Mutating an antibody Fv against Listeria grayi endopeptidase p60

The target is the NlpC/P60 domain of the probable endopeptidase p60 from Listeria grayi.

Target sequence: SASFSALYAEAKKHLGKPYTWGARGPSTFDCSGFTSYVFNQVGLSLSGNSATQYANSTKISESQAQPGDLVFFNYGSGIAHVGIYIGGGQMIDAQDNGVSIDNIHGNGWGQYLVGFGRV

Starting Fv, numbered sequentially along each chain: VH: QVQLVQSGAEVKKPGSSVKVSCKASGYTLLGYYISWVRQAPGQGLEYLGIILIARGTPNYNEKFKGRVTITADKSTSTAYMELSSLRSEDTAVYYCARVGNDEDDTTYSITVWGQGTMVTVSS VL: DVVMTQSPLSLPVTLGQPASISCRSSQSLLDSDGNTLLYWFQQRPGQSPRRLIYKVSNRASGVPDRFSGSGSGTDFTLKISRVEAEDVGVYYCMQRLDGSITFGQGTKLEIK

Co-folded model of the target and the binder:
Amino acid sequence: SASFSALYAEAKKHLGKPYTWGARGPSTFDCSGFTSYVFNQVGLSLSGNSATQYANSTKISESQAQPGDLVFFNYGSGIAHVGIYIGGGQMIDAQDNGVSIDNIHGNGWGQYLVGFGRV
Amino acid sequence: QVQLVQSGAEVKKPGSSVKVSCKASGYTLLGYYISWVRQAPGQGLEYLGIILIARGTPNYNEKFKGRVTITADKSTSTAYMELSSLRSEDTAVYYCARVGNDEDDTTYSITVWGQGTMVTVSS
Amino acid sequence: DVVMTQSPLSLPVTLGQPASISCRSSQSLLDSDGNTLLYWFQQRPGQSPRRLIYKVSNRASGVPDRFSGSGSGTDFTLKISRVEAEDVGVYYCMQRLDGSITFGQGTKLEIK
């Protein structure tokens, strides 16, 4: 939709920007800093770390997930990663190697996938 | 009890390296960040860097980039800090410190400290 | 780098009297979510630091209510309403804005 188109256009501006612990943009990002920054840049309210973003989102099943939904991961001690779902099993997210597009079911991601959230 | 356990004290010569380990007692660190902070005798606290155990990619204080290497072993839930090219000025207690959220703090701050590892660098 | 400056660096206090420690940052510690990322830690003699205050004014679990934090912008204060013998130690402010962590120099609190 028009809402996702604007969100994704904003997100893509940051591809390749470095991951930095605790960073909220625009120069570098952590996972939730990236999602918050991108949402806020297009007039959508999103705040908090990945756990807070999960807690405050409407839970969406994978079959009902749409581009623009958030996707969440738990490494074993609670929600610790978040990205912007872009459809086709992919997300755009700030991770180890910077802002990138990643397969949510791929190696290193799929085993930690918790679910989706709509803001 | 929430406790971080570090490896024992080390005495090192200038020019060598030291590697300190950090592990939780009775729980996994997999979902947490571990930061490293040092304190020279009679001095204040100095941040070295941080790592998310589950992902293994560290961030460093720029002052120490090139000499400090922070790693994690996901299978043992253990973080490591290695400092190379040691000098007498590196004599300090090295702490690991857990960073994460809890019920009353969602800003990913330092919540728990290890017991410290004394590293003495002497010729 | 964000520079954190504490004063005083040495603070002798009579038991039962109040104590006040100042911390100044070289820039605002307000993040894009509206949180001010300023923290206080206590280090008793021979021990590791422990968390006292997070986000300027919130007491960590188990911290007595005689400890309070305040401030905004670049100026912050830790207060102890009535100093007890167990409060002897060094107090550090810390910031963690934008992926950096820096500590103040520390304030050594002693009973005179």

All structures and binding effects described here come from computed models of the complex and assessments of their interfaces, not from measurements.

Variant 1. Mutating light aspartate 33 to tyrosine has a negative predicted effect. In the starting design, this CDR-L1 aspartate forms a salt bridge with target Arg24, rests against target Ser47 and hydrogen-bonds to the backbone of target Gly48. The tyrosine variant cannot be placed reliably, so its contacts are unknown, but a large neutral ring is probably a poor substitute for a compact carboxylate beside an arginine. The starting design remains the running best.

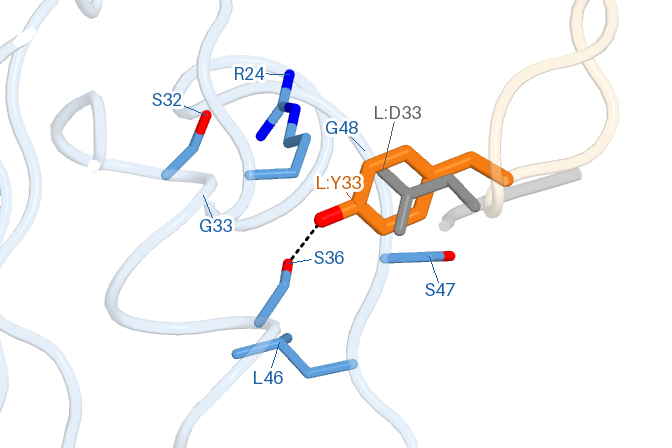
Light aspartate 33 to tyrosine, with the old side chain in gray, the new one in orange and target residues, including Arg24, Ser47 and Gly48, in blue. In every panel, a dashed line is a polar contact in that particular model; a bond that most other predictions lack is treated as absent in the text.

Variant 2. For heavy threonine 107 to tyrosine, the predicted effect is roughly neutral. The CDR-H3 threonine only grazes target Asn49, whereas tyrosine packs against it and hydrogen-bonds to the backbone of target Ala80. Other contacts shift: heavy Asp105 gains a hydrogen bond to target Asn49, while heavy Asn101 loses its own and heavy Tyr108 stops packing there. Gains and losses appear to cancel, and threonine stays.

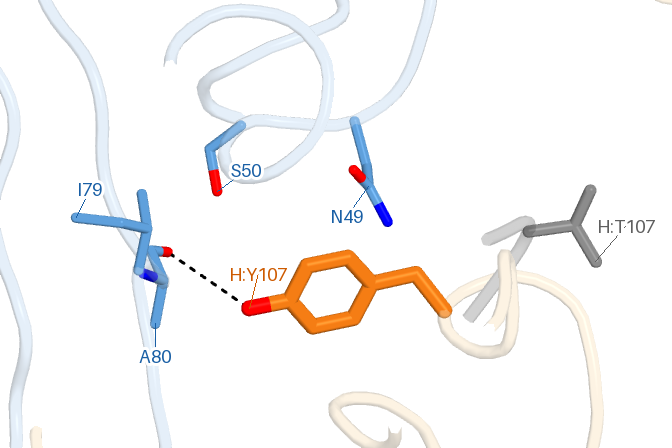
Heavy threonine 107 to tyrosine near target Asn49 and Ala80, with the old binder laid onto the new pose.

Variant 3. Heavy alanine 54 to histidine gives a negative predicted effect. The alanine, in CDR-H2, sets its methyl group against target Tyr75. With histidine, the model yields no dependable binding arrangement. A larger, more polar ring may not fit where a methyl group sits comfortably, and the mutation is dropped.

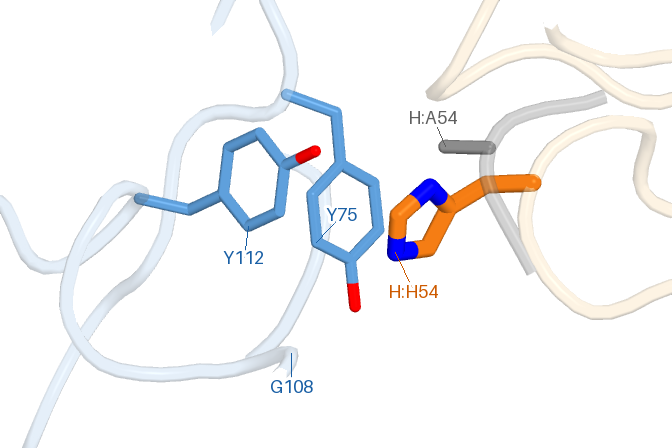
Heavy alanine 54 to histidine, shown with target Tyr75, Gly108 and Tyr112.

Variant 4. When heavy leucine 30 is changed to tryptophan, the predicted effect is negative. This CDR-H1 leucine makes only glancing contact with target Tyr75. A larger side chain could in principle close such a gap, but the tryptophan complex is too uncertain to show any new packing or to explain the result. Leucine is retained.

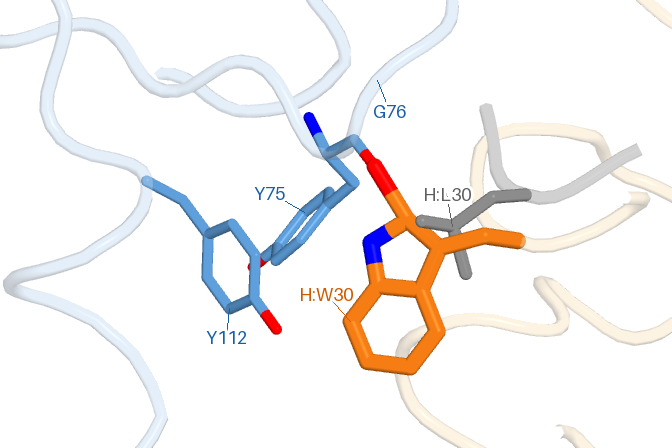
Heavy leucine 30 to tryptophan, shown with target Tyr75, Gly76 and Tyr112.

Variant 5. The predicted effect of heavy arginine 55 to methionine is slightly negative. From CDR-H2, the arginine lies against target Tyr75, Asp96 and Trp109, forms a salt bridge with that aspartate and hydrogen-bonds to the backbone of target Gly108. Methionine keeps only the packing against target Asp96 and Trp109. The small penalty suggests that a long, flexible chain supplies much of what this site needs, with arginine's charged tip adding something further. Arginine stays.

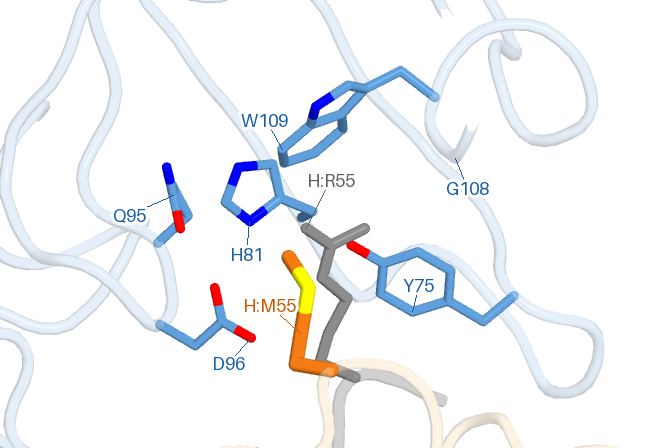
Heavy arginine 55 to methionine among target Tyr75, Asp96, Gly108 and Trp109.

Variant 6. Light glycine 99 to serine has a slightly negative predicted effect. The CDR-L3 glycine makes a backbone-to-backbone hydrogen bond with target Trp21, which serine exchanges for packing against target Thr20. Heavy Asn59 also loses its hydrogen bonds to the backbone of target Tyr19 and Trp21, and heavy Asn101 loses its bond to target Asn49. Even a small side chain may disturb the close approach of the backbones, and glycine is kept.

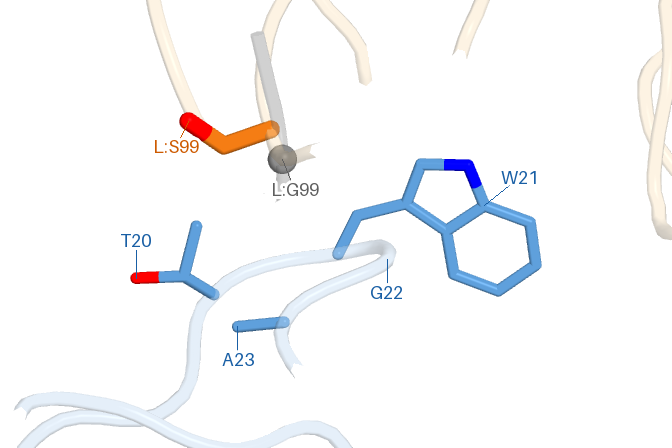
Light glycine 99 to serine beside target Thr20, Trp21, Gly22 and Ala23.

Variant 7. With light aspartate 98 changed to glutamine, the predicted effect is positive. The CDR-L3 aspartate merely skims the target loop from Thr20 to Arg24, while glutamine hydrogen-bonds to the backbone of target Arg24 and Gly25. Glutamine is longer by a methylene group, and its amide can donate hydrogen bonds as well as accept them, which plausibly lets it engage backbone groups that aspartate cannot. This variant becomes the running best.

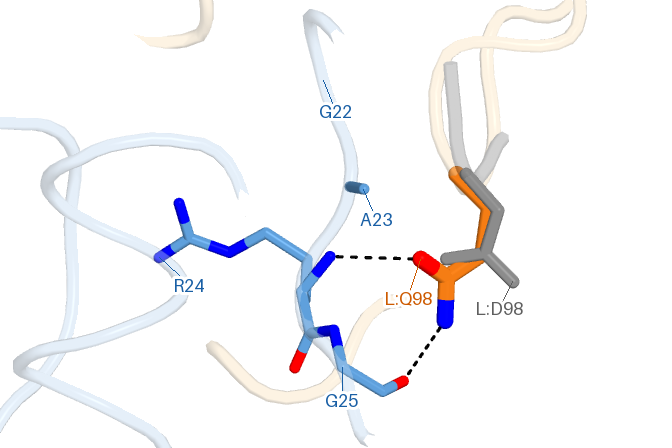
Light aspartate 98 to glutamine beside target Gly22, Ala23, Arg24 and Gly25.

Variant 8. Changing heavy arginine 55 to tyrosine produces a negative predicted effect. Tyrosine nestles among target Tyr19, Tyr75, His81, Gln95 and Asp96 and hydrogen-bonds to the histidine. However, the salt bridge to target Asp96 and the contacts with target Gly108 and Trp109 disappear, and light Gln98 loses its bond to target Gly25. New contacts, here and elsewhere, apparently fail to replace those that arginine supports. The running best is unchanged.

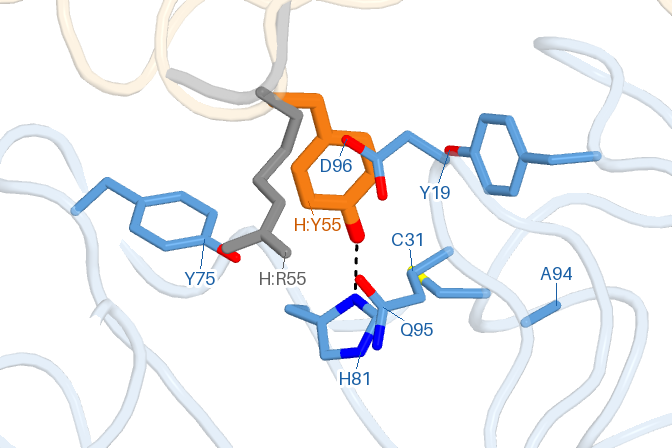
Heavy arginine 55 to tyrosine among target Tyr19, Tyr75, His81, Gln95 and Asp96.

Variant 9. For heavy valine 99 to asparagine, the predicted effect is positive. The CDR-H3 valine packs against target Trp21, whereas asparagine hardly reaches it. Hydrogen bonds to target Asn49 from heavy Asn101 and the backbone of heavy Thr106 are also lost, so the contacts do not explain the gain. Heavy Asn99 joins light Gln98 in the running best.

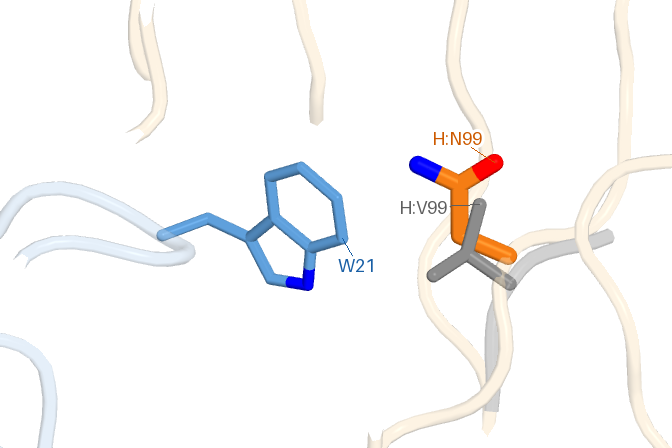
Heavy valine 99 to asparagine, shown with target Trp21.

Variant 10. Light arginine 96 to serine gives a negative predicted effect. In the running best, this CDR-L3 arginine only brushes target Trp21, and serine makes no consistent target contact. Hydrogen bonds appear from heavy Lys74 to target Tyr112 and from the backbone of heavy Asp102 and Glu103 to target Asn49. These changes leave the penalty largely unexplained, although the long arginine may help support neighboring loops. It is retained.

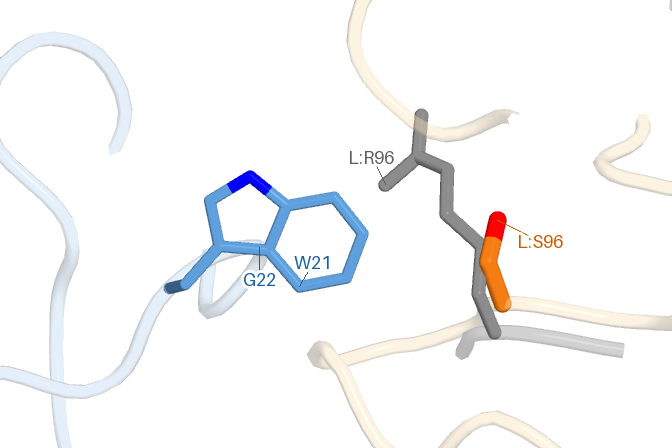
Light arginine 96 to serine, shown with target Trp21 and Gly22.

Variant 11. The predicted effect of light glutamine 98 to valine is strongly negative. Glutamine hydrogen-bonds to the backbone of target Arg24 and Gly25, which a short, branched hydrocarbon side chain cannot do. The valine variant has no trustworthy modelled placement, but losing that polar reach is a likely cause. Glutamine stays.

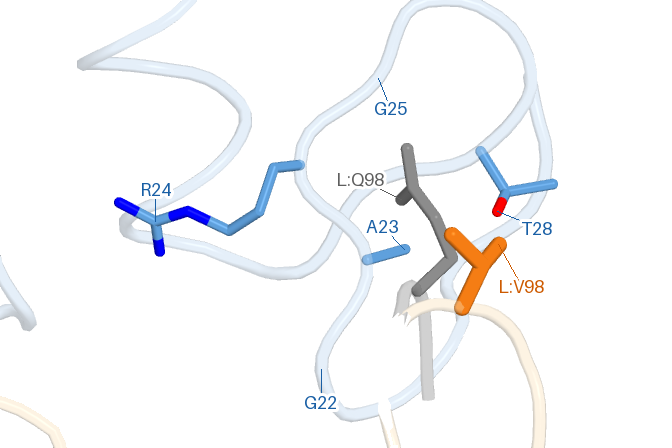
Light glutamine 98 to valine, shown with target Ala23, Arg24, Gly25 and Thr28.

Variant 12. Returning light glutamine 98 to aspartate has a strongly negative predicted effect. The bonds to the backbone of target Arg24 and Gly25 give way to faint contact along the loop. Heavy Leu52 also loses its packing against target Tyr75, and heavy Asn59 its bond to target Tyr19, although heavy Asn101 gains hydrogen bonds. Since both valine and aspartate fall short, the position seems to need glutamine's length and amide group, beyond polarity alone. The reversal is discarded.

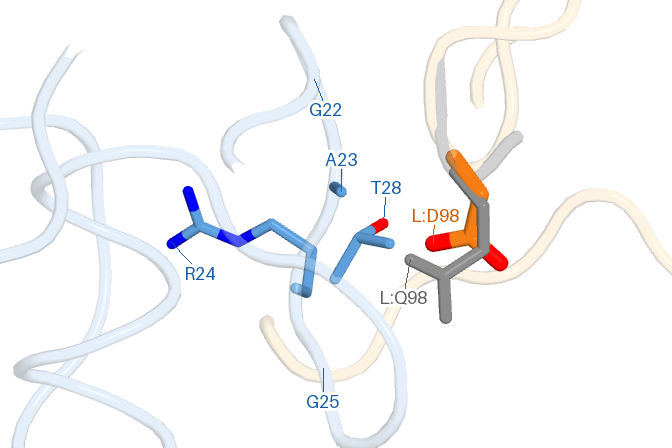
Light glutamine 98 to aspartate beside target Gly22, Ala23, Arg24 and Gly25.

Variant 13. When heavy leucine 52 is changed to tyrosine, the predicted effect is strongly negative. The CDR-H2 leucine sits against target Tyr75, while tyrosine makes only marginal contact with target Tyr75 and Ala80. Heavy Ala54 and Arg55 also stop packing against target Tyr75, and heavy Tyr32 against target Ser77, though the arginine finds new hydrogen bonds. The bulkier ring probably unsettles the whole patch, and leucine is kept.

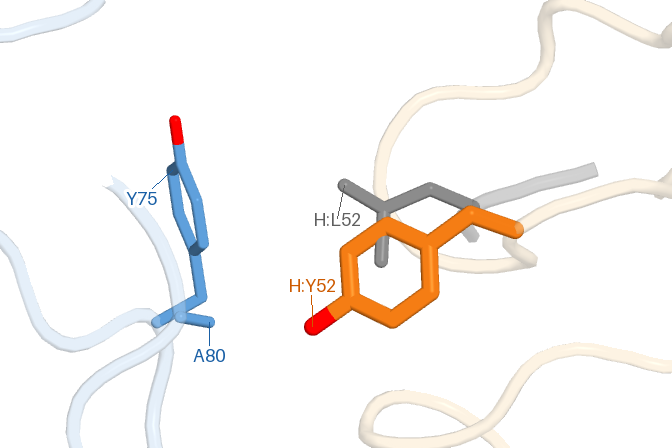
Heavy leucine 52 to tyrosine near target Tyr75 and Ala80.

Variant 14. Heavy proline 58 to isoleucine has a positive predicted effect. Neither residue makes lasting contact with the target from this CDR-H2 position. Next door, heavy Thr57 gains packing against target Tyr19, while heavy Leu52 loses its packing against target Tyr75. Proline restricts backbone geometry, so replacing it may let the loop settle differently and improve the fit indirectly. The mutation is carried into the running best.

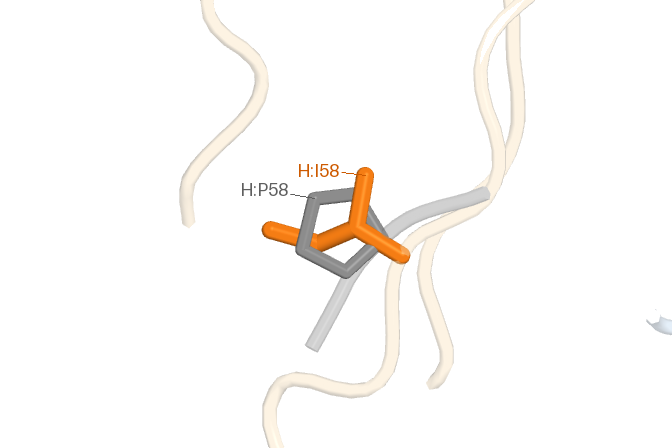
Heavy proline 58 to isoleucine, with no target residue close enough to be drawn.

Variant 15. Light arginine 96 to serine, now made alongside heavy Ile58, gives a negative predicted effect. Here both arginine and serine pack against target Trp21, and the serine variant adds contacts from heavy Asp102 and Glu103 to target Asn49, Ala51 and Thr52. The contacts again offer no clear explanation, but arginine is preferred in both backgrounds and stays.

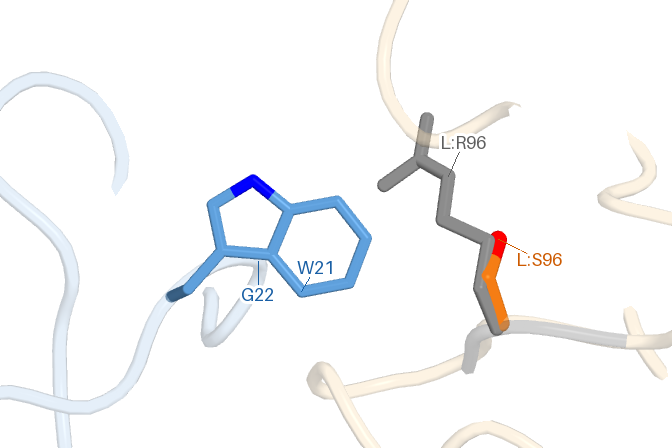
Light arginine 96 to serine beside target Trp21 and Gly22.

Variant 16. For heavy arginine 55 to tryptophan, the predicted effect is strongly negative. Arginine pairs with target Asp96 and contacts target Tyr75, Gly108 and Trp109, whereas the tryptophan complex cannot be modelled with confidence. Taken with methionine and tyrosine, this suggests that the site prefers a flexible, positively charged chain and tolerates rigid rings less well as they grow. Arginine is retained.

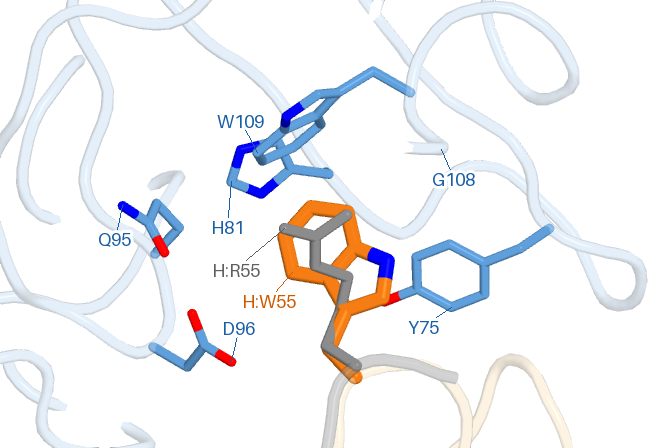
Heavy arginine 55 to tryptophan, shown with target Tyr75, Asp96, Gly108 and Trp109.

The best design overall is variant 14, which combines light aspartate 98 to glutamine, heavy valine 99 to asparagine and heavy proline 58 to isoleucine. Relative to the start, the predicted effect is strongly positive, and the interface is modelled with confidence.

Final Fv: VH: QVQLVQSGAEVKKPGSSVKVSCKASGYTLLGYYISWVRQAPGQGLEYLGIILIARGTINYNEKFKGRVTITADKSTSTAYMELSSLRSEDTAVYYCARNGNDEDDTTYSITVWGQGTMVTVSS VL: DVVMTQSPLSLPVTLGQPASISCRSSQSLLDSDGNTLLYWFQQRPGQSPRRLIYKVSNRASGVPDRFSGSGSGTDFTLKISRVEAEDVGVYYCMQRLQGSITFGQGTKLEIK

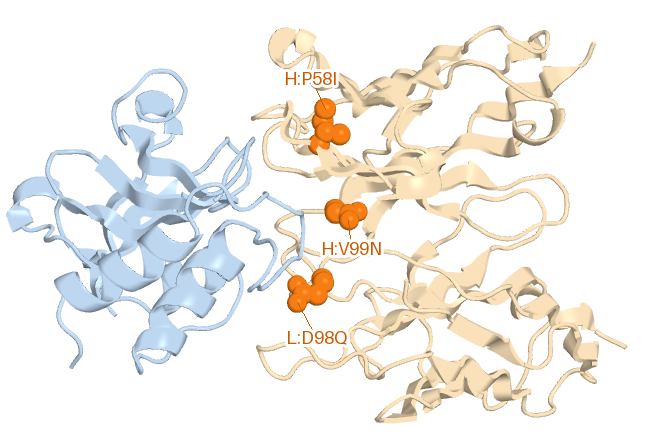
The whole final complex, with the target in pale blue, the binder in pale orange and the side chains that differ from the start as orange spheres.

The predictions favor a binder that surrounds target Trp21 and hydrogen-bonds to the backbone of its loop. Heavy Tyr33, Ile50, Asn99 and Tyr108 and light Arg96 and Ile101 pack around that tryptophan, while the amide residues heavy Asn59 and light Gln98 engage the backbone. Target Arg24 takes a salt bridge from light Asp33 and a hydrogen bond from heavy Tyr108. Where alternatives are compared in this region, the light chain does best with aspartate at 33, arginine at 96, glutamine at 98 and glycine at 99, and the heavy chain with asparagine at 99.

Around target Tyr75, Asp96 and Trp109, the predictions favor a long, positively charged side chain at heavy 55, a small one at heavy 54 and leucine at heavy 52, with isoleucine preferred to proline at heavy 58. They argue against shortening light Arg96 or Gln98 and against adding bulky rings at light 33 or heavy 30, 52, 54 and 55. Extra contacts alone are a poor guide to predicted binding here, since some variants gain them without benefit and another improves while losing them.